The target is a DUF6894 domain-containing protein from Rhizobiaceae: MPHFYFNLVDHEGFSGGEEAYAFPDVATALVEAEIVLAEMALDGLPQGPLGRLEVEVLDEARVCVGKVSLELRRQIFP

The starting binder is a nanobody, numbered sequentially along its chain: QVQLVETGGGLVQPGGSLRLSCTASGFLFSYRRMTWYRQAPGKQRELVAVINASGNRTNYTDSVRGRFTISRDNTKNMVYLQMNSLKPEDTAVYYCNVALYDSWGQGTQVTVSS

The two are predicted to dock like this:
């Protein structure tokens, strides 16, 4: 079963990436990344210039094979 | 794939203390909130405590607030429940859980009686 690494990016910087997790394919690993992204958003919505939340999925060679992200856009109309 | 193993239960007198442990594997533990539940015989499973991924935000059901403390160690993939001032109504099987996998351990029995 292939292994994947998950790099997390939020308004405070980078985290994760040290542990590998087994999933049958990239599509399944991306679903897990989406769940993790939702949990990150519950802890704090993205705001400002660094207000993007992102999870990168890497294969065993540390090559990025997928990415999921959330961005909050707020617009105030005059 | 998801595995949750609860330990630390036992028989204790009213007013006593127990510390429950949960070992978790098969998911990105450090990035997921964790929950303790309990189920007494003939009752529905009820939420006891919840802790966020980083461990800095917690919440409790009213009947245990001030007596129970949930904590976690992300380096060991463990979550804990410190139970103080135990009462007979705390008697139940205790389970840790992570949402969205429908996966449960065997639980650990806590019995509070004189």
């Amino acid at each position: 079963m292939p292994h994947f690494y998950f790099n997390l990016v939020d308004h405070e910087g980078f985290s994760g990436g040290e542990e590998a997790y087994a999933f049958p394919d990239v599509a399944t690993a991306l679903v897990e990344a989406e769940i993790v992204l939702a949990e990150m958003a519950l802890d704090g919505l993205p705001q400002g210039p660094l207000g993007r939340l992102e999870v990168e999925v890497l294969d065993e060679a540390r090559v990025c094979v997928g990415k999921v992200s959330l961005e909050l856009r707020r617009q105030i109309f005059p | 794939q998801v595995q949750l193993v609860e330990t630390g239960g036992g028989l204790v007198q009213p007013g006593g203390s127990l510390r429950l442990s949960c070992t978790a594997s098969g998911f990105l533990f450090s990035y997921r909130r964790m929950t303790w539940y309990r189920q007494a015989p003939g009752k529905q499973r009820e939420l006891v405590a919840v802790i966020n991924a980083s461990g800095n935000r917690t919440n409790y059901t009213d009947s245990v607030r001030g007596r129970f403390t949930i904590s976690r160690d992300n380096t060991k993939n463990m979550v804990y429940l410190q139970m103080n001032s135990l009462k007979p109504e705390d008697t139940a099987v205790y389970y840790c859980n992570v949402a969205l996998y429908d996966s449960w351990g065997q639980g650990t029995q806590v019995t509070v009686s004189s």

All structures and effects on binding here come from a prediction model, not from measurement.

## Variant 1

In the binder's CDR1, isoleucine in place of Leu28 and histidine in place of Arg33 are together predicted to be deleterious. Neither this variant nor the starting design, which remains the template, docks reliably, so contacts offer no explanation.

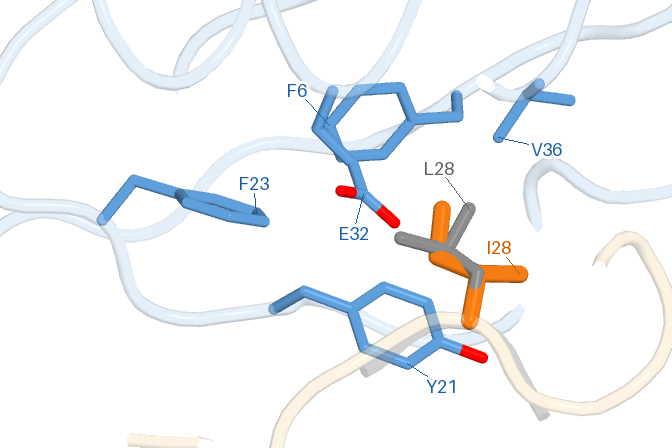
Isoleucine in place of Leu28 near target Phe6, Tyr21 and Phe23, with old side chain gray, new orange and target blue. Dashes in these pictures mark polar contacts in a single prediction; a bond that most other predictions lack is treated as absent in the text.

## Variant 2

Glutamate in place of Leu28, with valine in place of Tyr31, is expected to hurt. CDR1 gains a charge and loses an aromatic ring, but the binder's position remains uncertain.

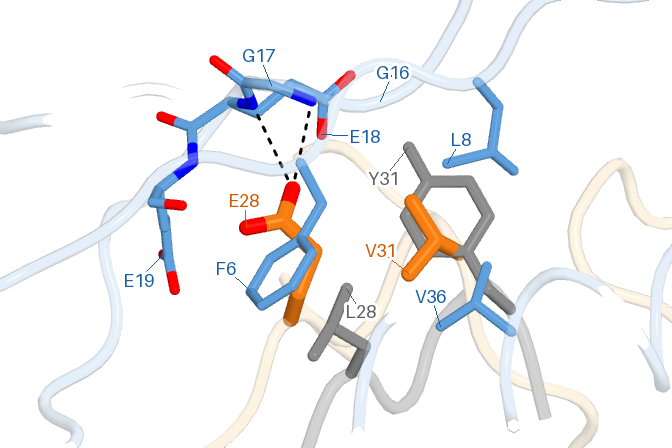
Glutamate at 28 and valine at 31, with target Phe6, Leu8 and Val36.

## Variant 3

Glycine in place of both Leu28 and Arg33 is predicted to be deleterious. Removing side chains may loosen the loop, though there is no dependable complex to inspect.

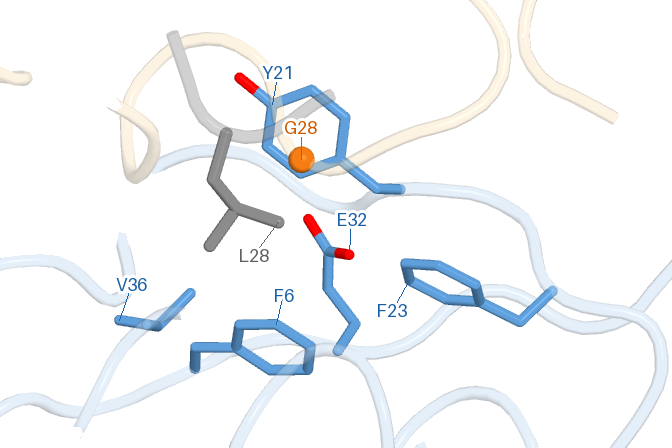
Glycine at 28, with target Phe6, Tyr21 and Phe23.

## Variant 4

Putting isoleucine in place of both Arg32 and Arg33 is expected to hurt. CDR1 loses positive charge, plausibly a drawback against an acidic target, but docking stays unresolved.

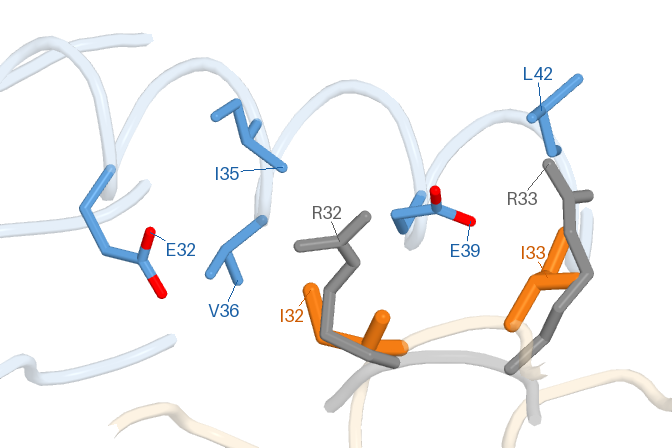
Isoleucines at 32 and 33, with target Glu32, Ile35 and Glu39.

## Variant 5

In CDR3, proline in place of Ala99 and tyrosine in place of Leu100 are predicted to be neutral as a pair. No clear binding mode emerges, and the starting design is still the template.

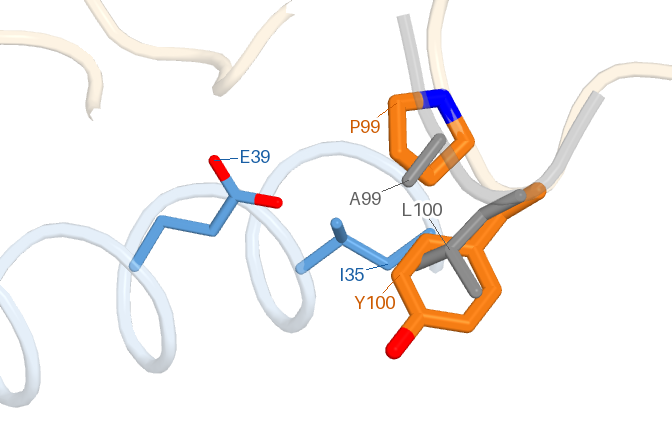
Proline at 99 and tyrosine at 100, with target Ile35 and Glu39.

## Variant 6

Aspartate in place of Arg33, with lysine in place of Ser54 in CDR2, is predicted to be beneficial. A well-defined complex appears. Lys54 forms salt bridges with Asp10 and Glu12 in a target loop, while Asp33 rests against the target's helical Glu39, sharing a backbone hydrogen bond despite their like charges. The lysine's chemistry is easier to rationalize, but neither replacement is tested alone. Both enter the template.

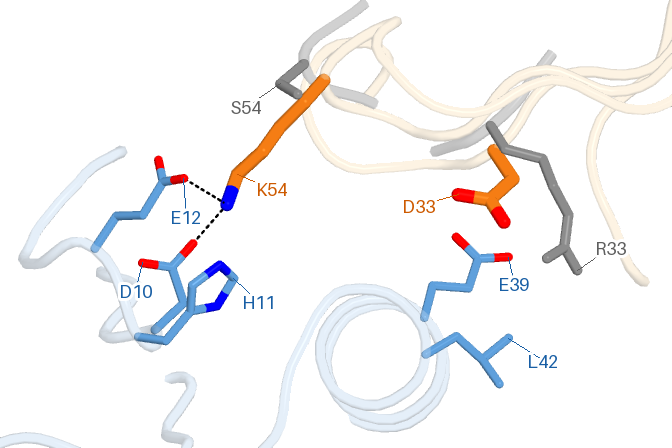
Aspartate at 33 and lysine at 54, with target Asp10, Glu12 and Glu39.

## Variant 7

Phenylalanine in place of Leu28 and arginine in place of Tyr31 are expected to hurt badly. In the template, Leu28 nestles against target Phe6, Tyr21 and Val36. Tyr31 lies on target Leu8, Gly16 and Val36, hydrogen-bonding to the Gly16 backbone. Extra bulk or a charge could each disturb this largely nonpolar patch, and the variant no longer docks reliably.

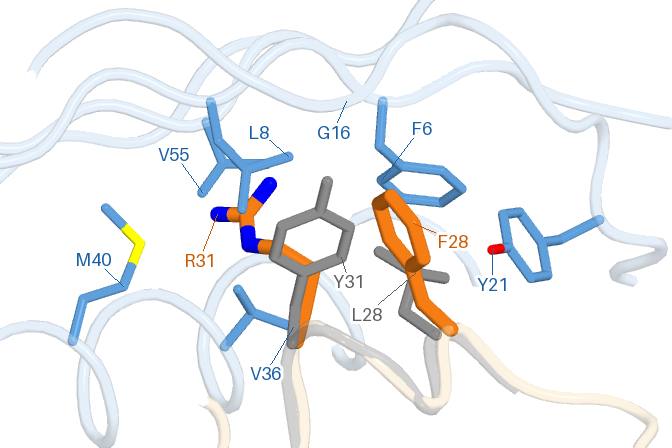
Phenylalanine at 28 and arginine at 31, overlaid on the earlier pose near target Phe6, Leu8 and Tyr21.

## Variant 8

On its own, isoleucine in place of Leu28 is predicted to be strongly deleterious. The defined pose disappears, along with leucine's packing and its backbone hydrogen bond to target Glu32. Isoleucine is equally large and similarly greasy but branches nearer the backbone, so shape probably matters here.

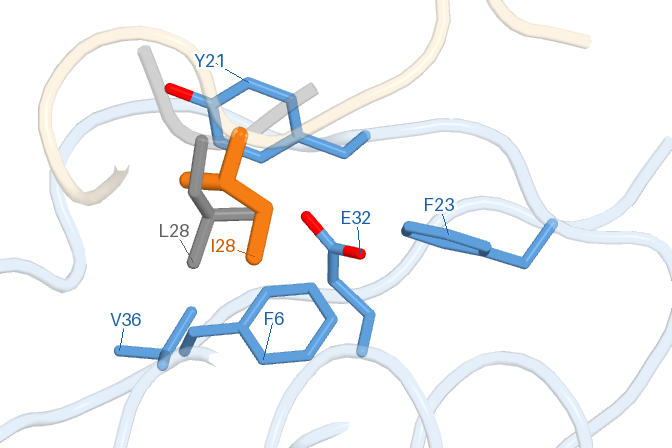
Isoleucine at 28, with target Phe6, Tyr21 and Val36.

## Variant 9

Valine in place of Tyr31, plus tyrosine in place of Ala99, is expected to hurt severely. The model cannot settle on a complex. Valine lacks the reach and hydroxyl that tyrosine offers around target Leu8 and Gly16. Ala99 only grazes target Glu39, and a ring there might also cause crowding.

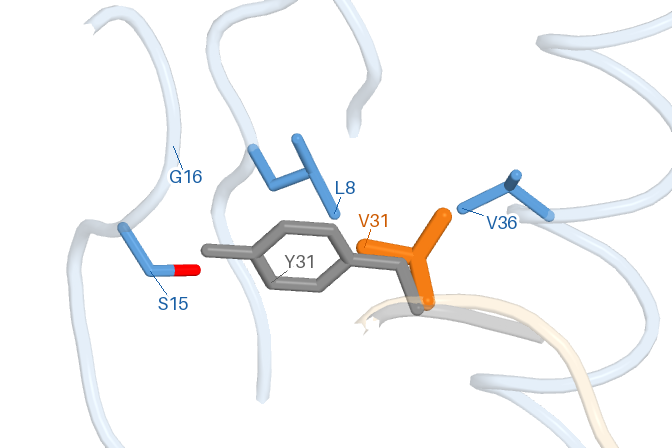
Valine at 31, overlaid on the earlier pose near target Leu8, Gly16 and Val36.

## Variant 10

Lysine in place of Arg57, in CDR2, is predicted to be neutral. Arginine's salt bridge to target Asp43 goes, lysine finds no lasting partner, and the binder shifts. Its Ser30 gains hydrogen bonds to target Glu19 and Tyr21, and its Tyr31 to the Phe6 backbone. Meanwhile, binder Leu28 loses its bond to target Glu32, and binder Arg32 loses its Glu32 salt bridge and Ile35 packing. Gains and losses may cancel. The template keeps arginine.

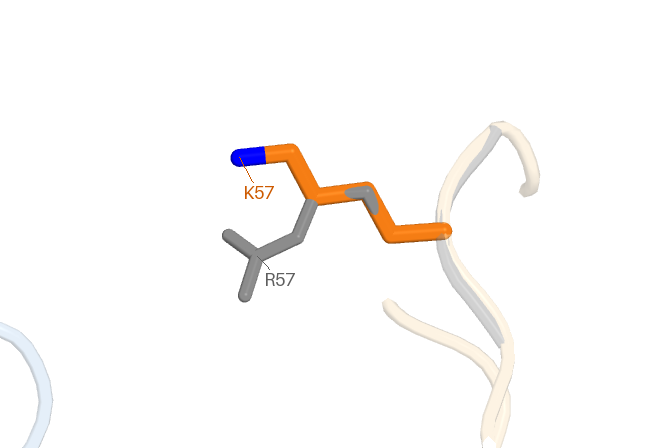
Lysine at 57, with the old binder overlaid on the new pose and no target residue close enough to draw.

## Variant 11

The combination of glycine in place of Asp33 and isoleucine in place of Leu100 is expected to hurt. In the template these positions touch target Glu39 and Ile35, respectively. Removing a like charge might seem attractive, yet docking becomes uncertain, perhaps through added flexibility or altered packing.

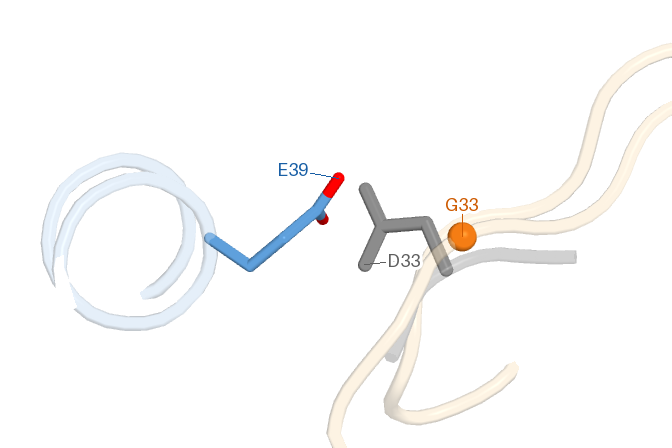
Glycine at 33, with target Glu39.

## Variant 12

Asparagine in place of Arg32 and phenylalanine in place of Arg57 are predicted to be highly deleterious. The template's Arg32 lies across target Ile35 and Val36 and forms salt bridges with Glu32 and Glu39, while Arg57 pairs with target Asp43. Uncharged side chains cannot supply these bridges, which may be why no stable pose is found.

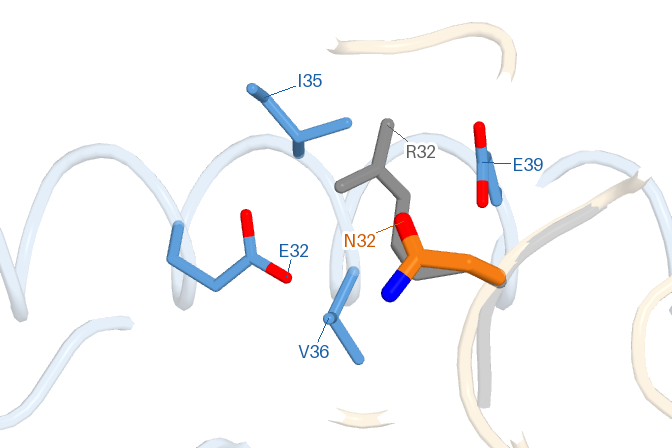
Asparagine at 32, overlaid on the earlier pose near target Glu32, Ile35 and Glu39.

## Variant 13

Tyrosine in place of Leu100 is expected to help greatly. Leucine touches target Ile35, whereas tyrosine also reaches Val31, and the binder's neighboring Tyr101 now packs against target Glu32 and hydrogen-bonds to it. The broad ring probably covers the helix's nonpolar surface better. Variant 5 carried it without benefit, but alongside proline and before any pose was established. Tyr100 joins the template.

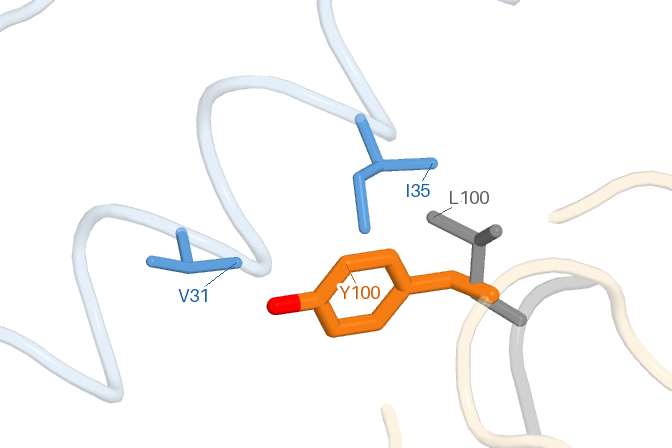
Tyrosine at 100, with target Val31 and Ile35.

## Variant 14

Phenylalanine in place of Leu28, with tyrosine in place of Asp33, is predicted to be very deleterious. Tyr33 keeps the contacts with target Glu39, adds packing on Leu42 and Asp43, and hydrogen-bonds to Asp43. Phe28, however, retains only target Phe6 and Tyr21, giving up Phe23, Glu32 and Val36. Binder Arg32 also slips off Val36, and Tyr101 stops packing on Glu32. The losses apparently outweigh the gains, though neither replacement is isolated.

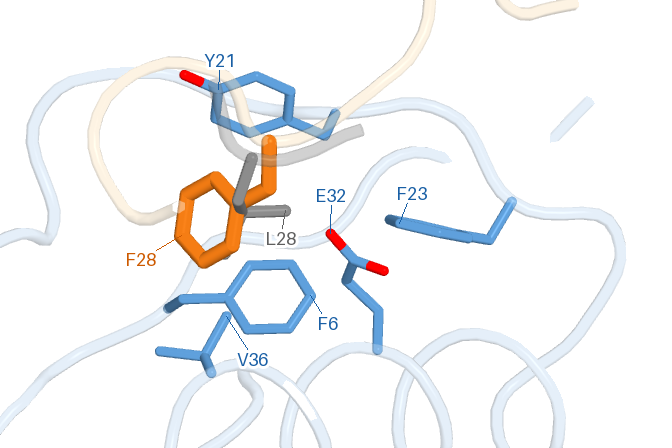
Phenylalanine at 28, with target Phe6, Tyr21, Phe23 and Val36.

## Variant 15

Phenylalanine in place of Leu28 and alanine in place of Arg57 are expected to hurt considerably. The binder has no dependable placement. A ring may fit leucine's niche poorly, and alanine cannot pair with target Asp43, so either could contribute.

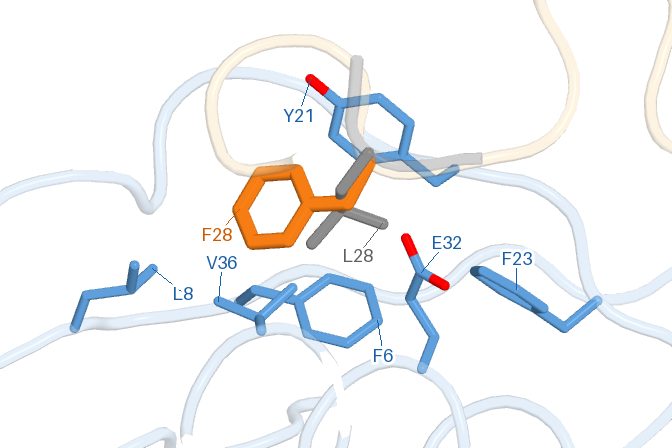
Phenylalanine at 28, with target Phe6, Leu8, Tyr21 and Phe23.

## Variant 16

In CDR2, glycine in place of Ala53 and isoleucine in place of Thr58 are together predicted to be beneficial. Neither position touches the target consistently, before or after, so contacts do not explain the gain. An effect on loop shape is conceivable. The template takes both.

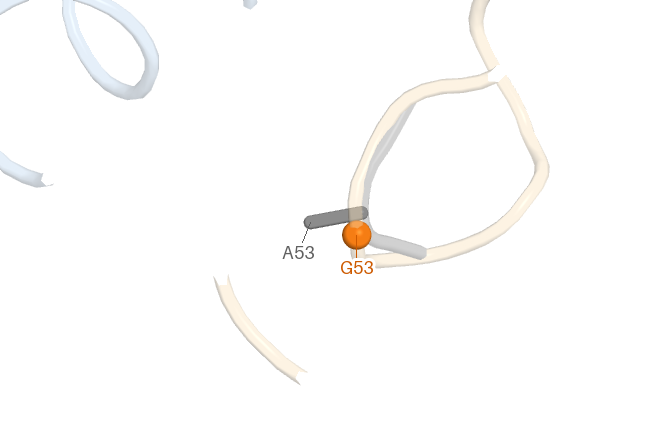
Glycine at 53, with no target residue close enough to draw.

## Variant 17

Phenylalanine in place of Arg32, with lysine in place of Arg57, is expected to hurt a great deal. Docking is again uncertain. Phenylalanine cannot reproduce the salt bridges to target Glu32 and Glu39, and lysine may not match Arg57's contacts with target Leu42 and Asp43. Lysine alone was neutral in an earlier template, which hints at position 32 without settling the matter.

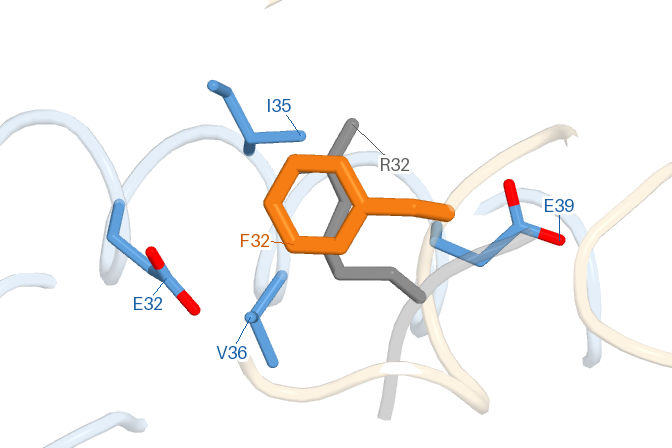
Phenylalanine at 32, with target Glu32, Ile35, Val36 and Glu39.

## Variant 18

Threonine in place of Tyr100 is predicted to be deleterious. It keeps target Ile35 but loses Val31, and binder Arg32 no longer packs on target Glu32. Like leucine, threonine seems too small to span this patch, so the template keeps tyrosine.

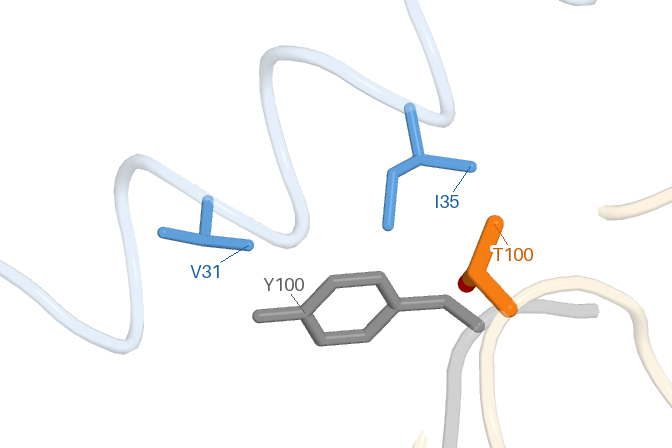
Threonine at 100, with target Val31 and Ile35.

## What the target wants

The best design is variant 16, carrying Asp33, Gly53, Lys54, Ile58 and Tyr100. Its interface is confidently modelled, and it is predicted to bind far better than the starting design: QVQLVETGGGLVQPGGSLRLSCTASGFLFSYRDMTWYRQAPGKQRELVAVINGKGNRINYTDSVRGRFTISRDNTKNMVYLQMNSLKPEDTAVYYCNVAYYDSWGQGTQVTVSS

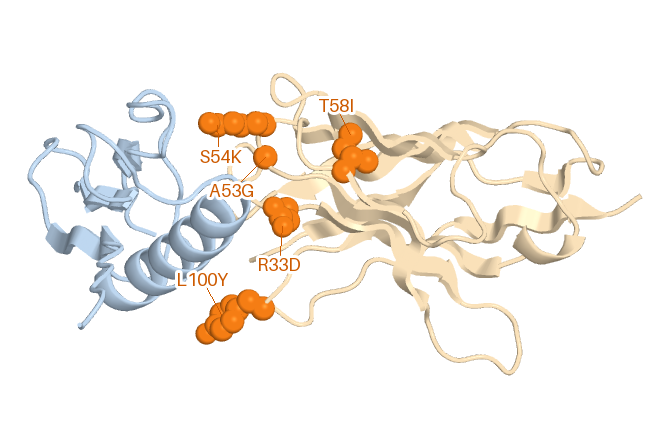
The final complex, with target pale blue, binder pale orange and side chains that differ from the start as orange spheres.

The predictions favor closely fitted nonpolar side chains combined with positive charges. Binder position 28 prefers leucine among target Phe6, Tyr21, Phe23 and Val36. Tyr31 supplies a ring against target Leu8 and Val36 and a hydrogen bond to the Gly16 backbone. Position 100 does best with a large aromatic over target Val31 and Ile35, with Tyr101 beside it engaging target Glu32.

For the target's acidic residues, the favored design offers Arg32 to Glu32 and Glu39, Lys54 to Asp10 and Glu12, and Arg57 and the hydrogen-bonding Asn52 to Asp43. Binder Asp33 is tolerated near target Glu39 and Asp43, although nothing shows that its charge helps.

The clearest things to avoid are isoleucine at 28 and a small side chain at 100. Phenylalanine at 28, losing Tyr31, and uncharged residues at 32 or 57 are also disfavored, though that evidence comes only from paired replacements.